# Editing a minibinder against Haemophilus TusB/DsrH

The target was the sulfur relay protein TusB/DsrH from Haemophilus.

Target sequence: MLYTFSQAHYSVAELNHWFAGLTADDAVVLWQDGVYLPLHHPTLLPLSGIKLFALEPDVRARGLLERYTELAIEVIDYPALVSVSETYFPQIAL

Starting binder sequence: RAYIFDNGDFTDEEAEEILELAKEKFPELVEAVRSIPDPAERRRKMLRLAGMLYAVLEAEKSSQ

Predicted starting complex, target first:
Amino acid sequence: MLYTFSQAHYSVAELNHWFAGLTADDAVVLWQDGVYLPLHHPTLLPLSGIKLFALEPDVRARGLLERYTELAIEVIDYPALVSVSETYFPQIAL
Amino acid sequence: RAYIFDNGDFTDEEAEEILELAKEKFPELVEAVRSIPDPAERRRKMLRLAGMLYAVLEAEKSSQ
């Protein structure tokens, strides 16, 4: 299953709800304002054993590239995002 | 609000319409899928991407 997070602000309860069900067959994508999530919730992200991606153009546009160099989160381009969206399904957009 | 998208939620025509609406905001993402040379791969990725784009466009309408 693909979980896409597009907003900067989610409650800890919401994040715990979605993260509790993740397995190795799932992936998480942070894009749009969702690229702020690791900064807002440093104790919940990155996720151990889970495919976790952030969209590089959104990270760059918000000035977060340097912050992301210290994170265990794979930063991907647009073609890679398209491929991830095919590999993991169904999609839950958050 | 969570949006759940499955295979077959959009016809090919609906997915193309969503990509056209999204093109103004996400031109590089739309171009990335539309420039895939293999027609079968392009179609599969277009249908998946349409769900992601639809959810963002719908969320923006709801927050206005």

All structures and binding effects described here were predicted by computation, and none was measured.

## 1. M46K

Binder M46, in helix 3, had no lasting contact with the target. Built from the starting design, the M46K variant was predicted to be the stronger binder, and it became the baseline.

K46 made no lasting contact either, so any effect was probably indirect. Binder K45 gained a contact with target S83, and binder M52 with target L2 and S85, while contacts with target P90 and Q32 were lost.

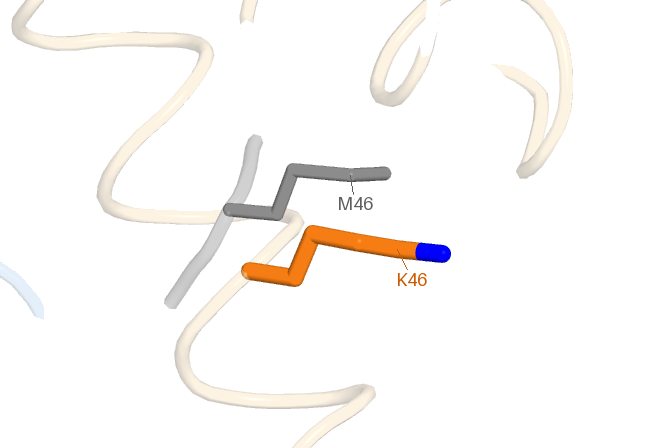
M46K, with the old side chain gray and the new one orange; target residues, blue in other close-ups, are too distant to appear. Here and below, any dashes link polar atoms that lie close in one sampled model; the discussion ignores those that don't recur across predictions.

## 2. F26Y

Binder F26, in a loop, rested against target W31. In predicted binding, F26Y was a large step backward from the baseline.

Y26 left W31 to touch and hydrogen-bond with target Q32, and binder A32 lost target Y78 and P79. The hydroxyl may have drawn the ring away from a more useful aromatic contact.

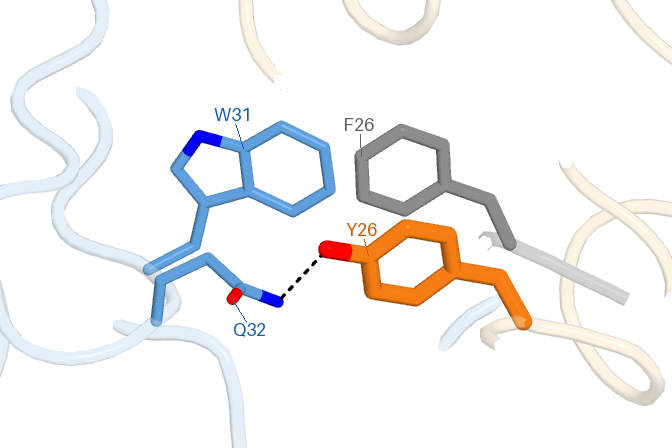
F26Y beside target W31 and Q32.

## 3. G51A and A59F

In binder helix 3, G51 grazed target Q91 and A59 grazed target A93. Set against the baseline, the G51A/A59F variant was a stronger predicted binder, and both edits were carried forward.

A51 still only grazed Q91, but F59 lay against A93 and L94 of the target's last strand. The ring plausibly covered this nonpolar patch, while alanine may have steadied the helix better than flexible glycine. Neither edit was tested alone.

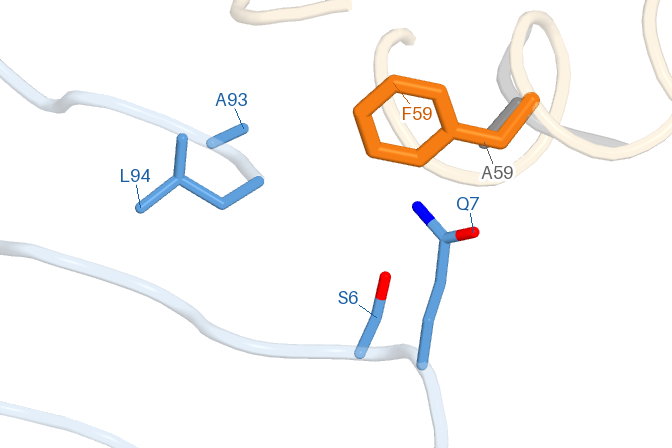
A59F near target A93 and L94, with the old binder laid onto the new pose.

## 4. A51R and F59W

Binder A51 lightly touched target Q91, and binder F59 covered target A93 and L94. The A51R/F59W variant was built from the baseline and was predicted to be much the weaker binder.

R51 reached target F89, while W59 gave up the strand patch and only brushed target Q7. The larger ring may have fitted poorly, though the long, charged arginine could also have been responsible.

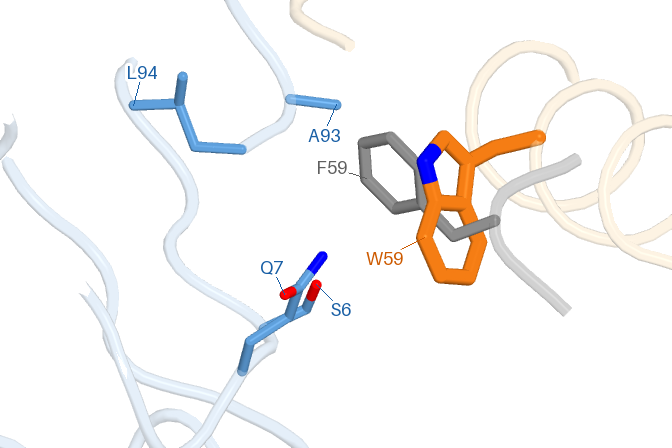
F59W with target S6, Q7, A93 and L94.

## 5. D6E and L49Q

Binder loop residue D6 contacted target P90, and L49 in binder helix 3 skimmed target V82 and S85. For predicted binding, D6E with L49Q was a major setback from the baseline.

The complex could not be modelled reliably, leaving the new contacts unknown. A polar amide may have been unwelcome beside nonpolar V82, but the edits were not separated.

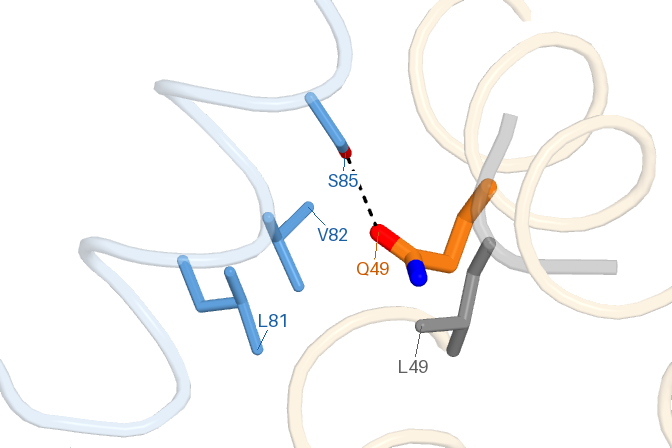
L49Q near target L81, V82 and S85.

## 6. K25T

K25, in binder helix 1, made marginal contact with target Q32. Compared with the baseline, the K25T variant was a weaker predicted binder.

T25 had no persistent target contact, and so small a change did not clearly explain the result. Threonine, branched close to the backbone, may have suited the helix less well than lysine.

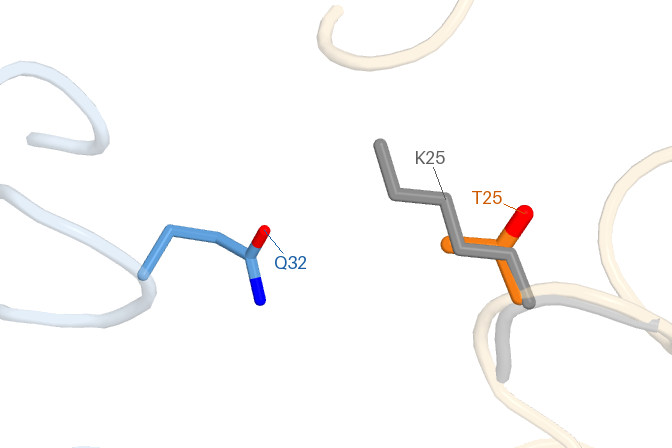
K25T beside target Q32.

## 7. I4E

I4, on the binder's strand, brushed target Q91 and I92. Made from the baseline, the I4E variant was predicted to be neither stronger nor weaker, and it was not kept.

E4 settled against target I92. Glutamate's methylene groups may have supplied enough nonpolar surface to stand in for isoleucine.

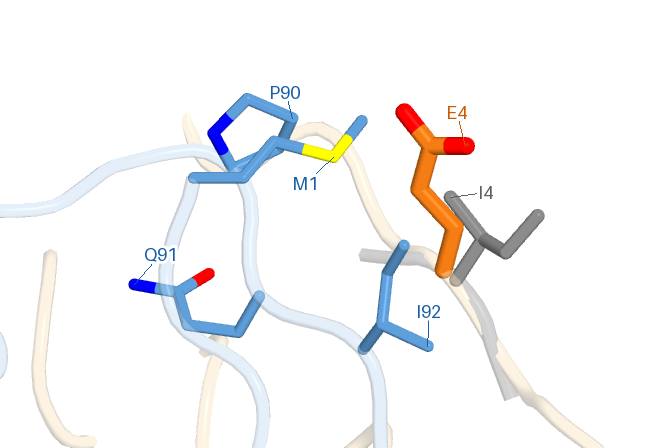
I4E with target M1, P90, Q91 and I92.

## 8. M52S

M52, in binder helix 3, nestled against target W31 and L81. In terms of computed binding, M52S was a long step back from the baseline.

S52 touched target Q91 instead, and binder F5 lost its backbone hydrogen bond to that residue. Serine was probably too short and polar to fill the hydrophobic site.

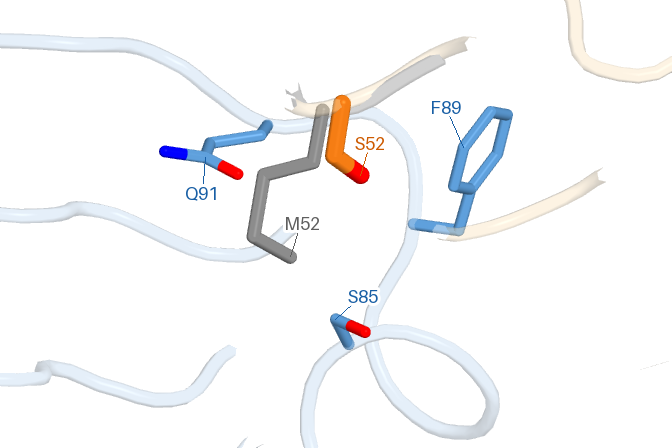
M52S near target S85, F89 and Q91, with the old binder laid onto the new pose.

## 9. F5Y and D6T

Binder F5 touched target Q91 and shared a backbone hydrogen bond with it, while binder D6 met target P90. The F5Y/D6T variant, set against the baseline, was an equivalent predicted binder and was not adopted.

The positions traded roles: Y5 met P90, and T6 bonded to Q91. Binder Y3 lost its backbone bond to target A93 but gained contacts with target W18, I92 and L94. The strand seemed to have slipped into a comparable pairing.

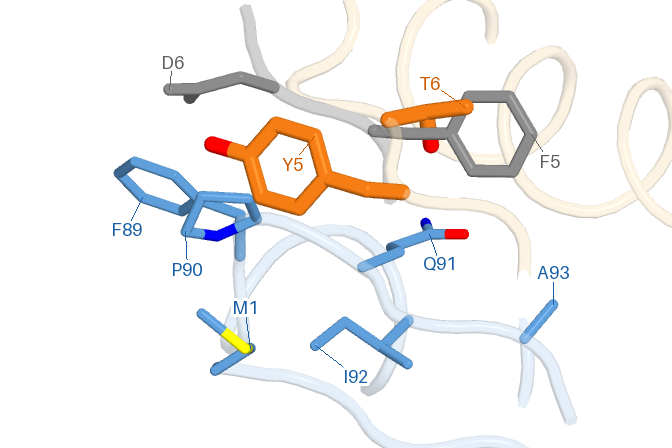
F5Y and D6T alongside target F89 through A93.

## 10. K45N and L53F

In binder helix 3, K45 lay against target V82, S83 and E86, forming a salt bridge with E86, and L53 grazed target W31. The K45N/L53F variant, built from the baseline, was by far the weaker predicted binder.

No dependable binding arrangement emerged. Short, neutral asparagine could not have kept the salt bridge, a plausible cause, although crowding by F53 was also possible.

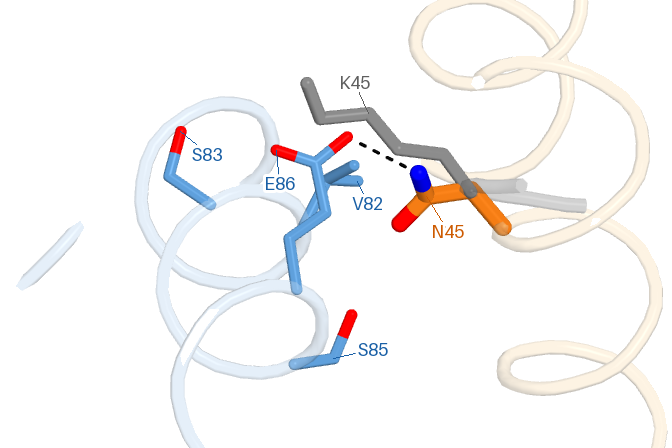
K45N with target V82, S83, S85 and E86.

## 11. K45W and V56I

Binder K45 paired with target E86, and V56, further along helix 3, touched target W31. In predicted binding, K45W with V56I was a steep decline from the baseline.

The binder again could not be placed with confidence. Both replacements of K45 removed its positive charge, suggesting that the salt bridge mattered, but each came with a second edit.

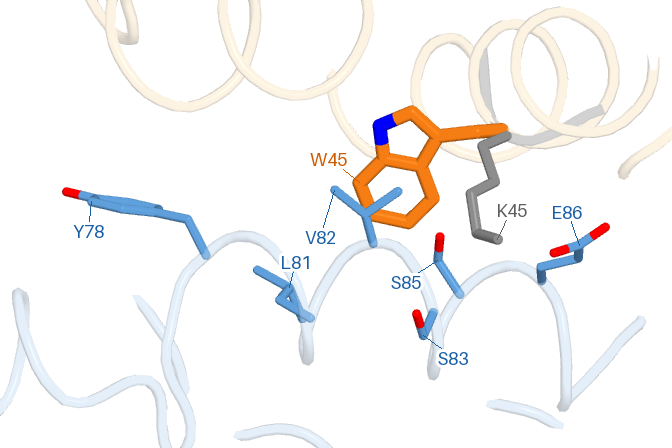
K45W near target V82, S83 and E86, with the variant laid onto the earlier design's pose.

## 12. R48I and M52V

R48, in binder helix 3, stretched across target S85, E86 and F89, while binder M52 met target W31 and L81. Against the baseline, the R48I/M52V variant was a far weaker predicted binder.

Its placement was too uncertain to assign contacts. The shorter, branched side chains may have lacked the necessary reach, and R48I also removed a positive charge near acidic E86.

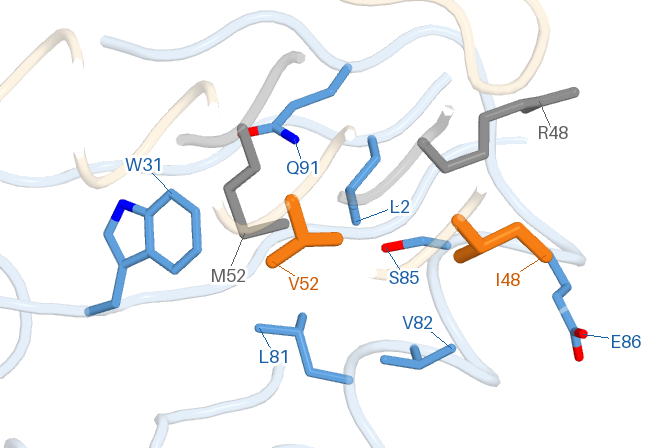
R48I and M52V with target W31, L81, S85 and E86.

## 13. M52F and V56T

Binder M52 and V56 both leaned on target W31, and M52 also reached target L81. The M52F/V56T variant was built from the baseline and was predicted to be the stronger binder, so both edits were kept.

F52 contacted target L2, T4, W31, S85 and Q91, and its backbone hydrogen-bonded to Q91. T56 retained W31 and also bonded to Q91, while binder F5 lost its backbone bond there. The ring probably filled the site more fully than methionine, serine or valine could, and threonine offered a hydroxyl on a valine-like shape. Either edit, or both, could have supplied the gain.

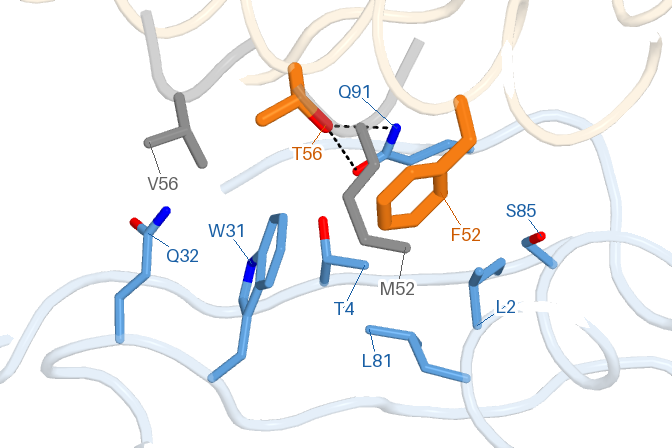
M52F and V56T among target L2, T4, W31, S85 and Q91.

## 14. I4E and F26W

Binder I4 now sat against target P90 and I92, and binder F26 against target W31. In modelled binding, I4E with F26W was a step backward from the baseline.

E4 held I92 but lost P90, and W26 stayed on W31. Since I4E had been neutral earlier, tryptophan's bulk was the likelier cause, although the contacts showed no clear problem with it.

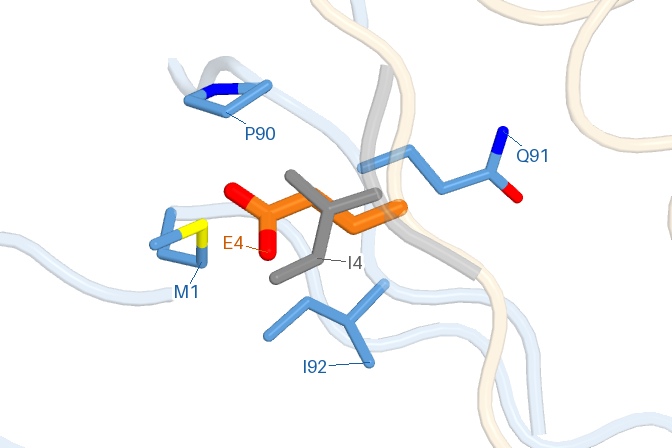
I4E near target P90, Q91 and I92.

## 15. L47R and S63N

In binder helix 3, L47 had no lasting target contact and S63 just reached target Q7. Set beside the baseline, the L47R/S63N variant was predicted to be an equivalent binder, and the baseline stood.

Neither new residue engaged the target steadily, while binder K45's contact with target S83 became a hydrogen bond. Both edited positions were probably too peripheral to matter much.

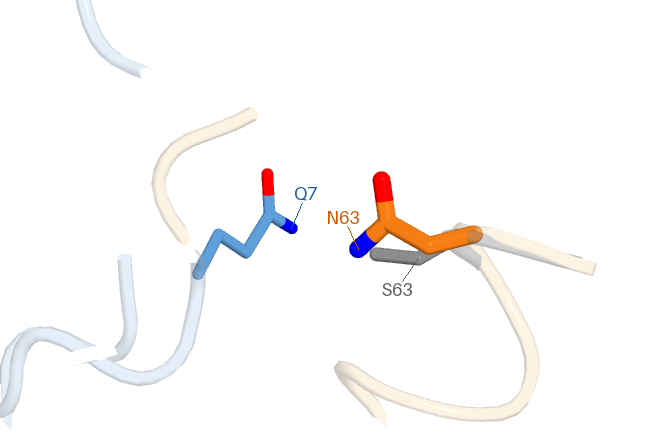
S63N beside target Q7.

## 16. I4E

Binder I4 contacted target P90 and I92. The I4E variant was built from the baseline, this time with F52 and T56 present. It was predicted to bind neither more nor less strongly and was not kept.

E4 only brushed target M1, Q91 and I92, so close contact here seemed dispensable. This also pointed to F26W as the harmful edit in variant 14.

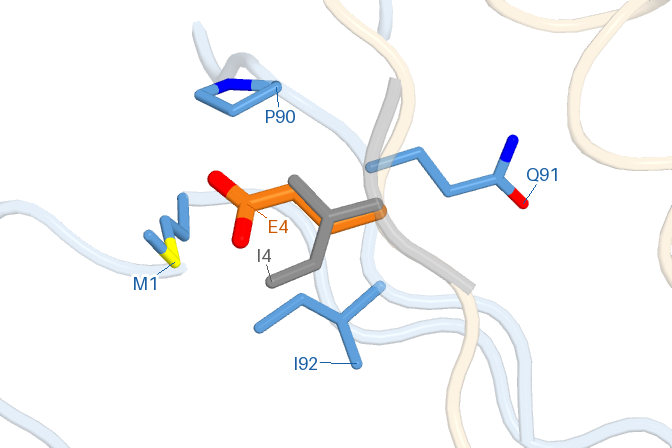
I4E alongside target M1, P90, Q91 and I92.

## What the predictions favored

The best design was variant 13, carrying M46K, G51A, M52F, V56T and A59F. It had a confidently modelled interface and was predicted to bind far better than the start.

Final binder sequence: RAYIFDNGDFTDEEAEEILELAKEKFPELVEAVRSIPDPAERRRKKLRLAAFLYATLEFEKSSQ

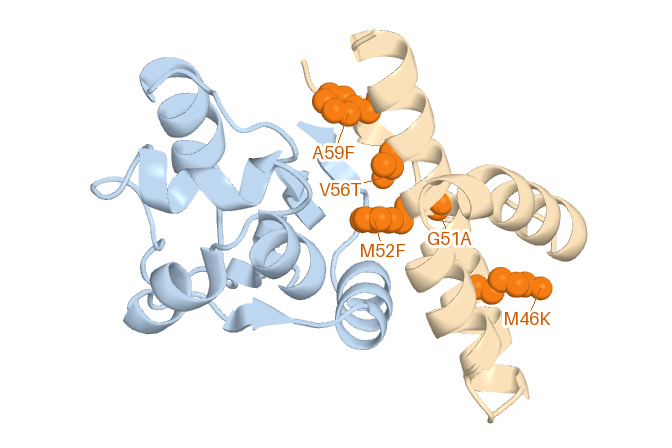
The whole final complex, with the target pale blue, the binder pale orange and side chains changed from the start as orange spheres.

Binder helix 3 carried most of the interface. The predictions favored a large hydrophobic residue at 52 beside target W31, best as F52 together with T56, whose hydroxyl could bond to target Q91. They also favored F59 over target A93 and L94, introduced with a small alanine at 51, and lysine at the noncontacting position 46. Positively charged binder R44, K45 and R48 surrounded target E86. Beyond that helix, phenylalanine was preferred at binder 26, and the unedited helix 2 covered target Y78, P79, L81 and V82.

The predictions argued against serine at binder 52, tyrosine or probably tryptophan at 26, and threonine at 25. Removing the charge at 45 or 48, placing glutamine at 49, or enlarging A51 and F59 also looked unfavorable, though only in paired edits. Binder positions 4, 47 and 63 tolerated the polar or charged residues tried there.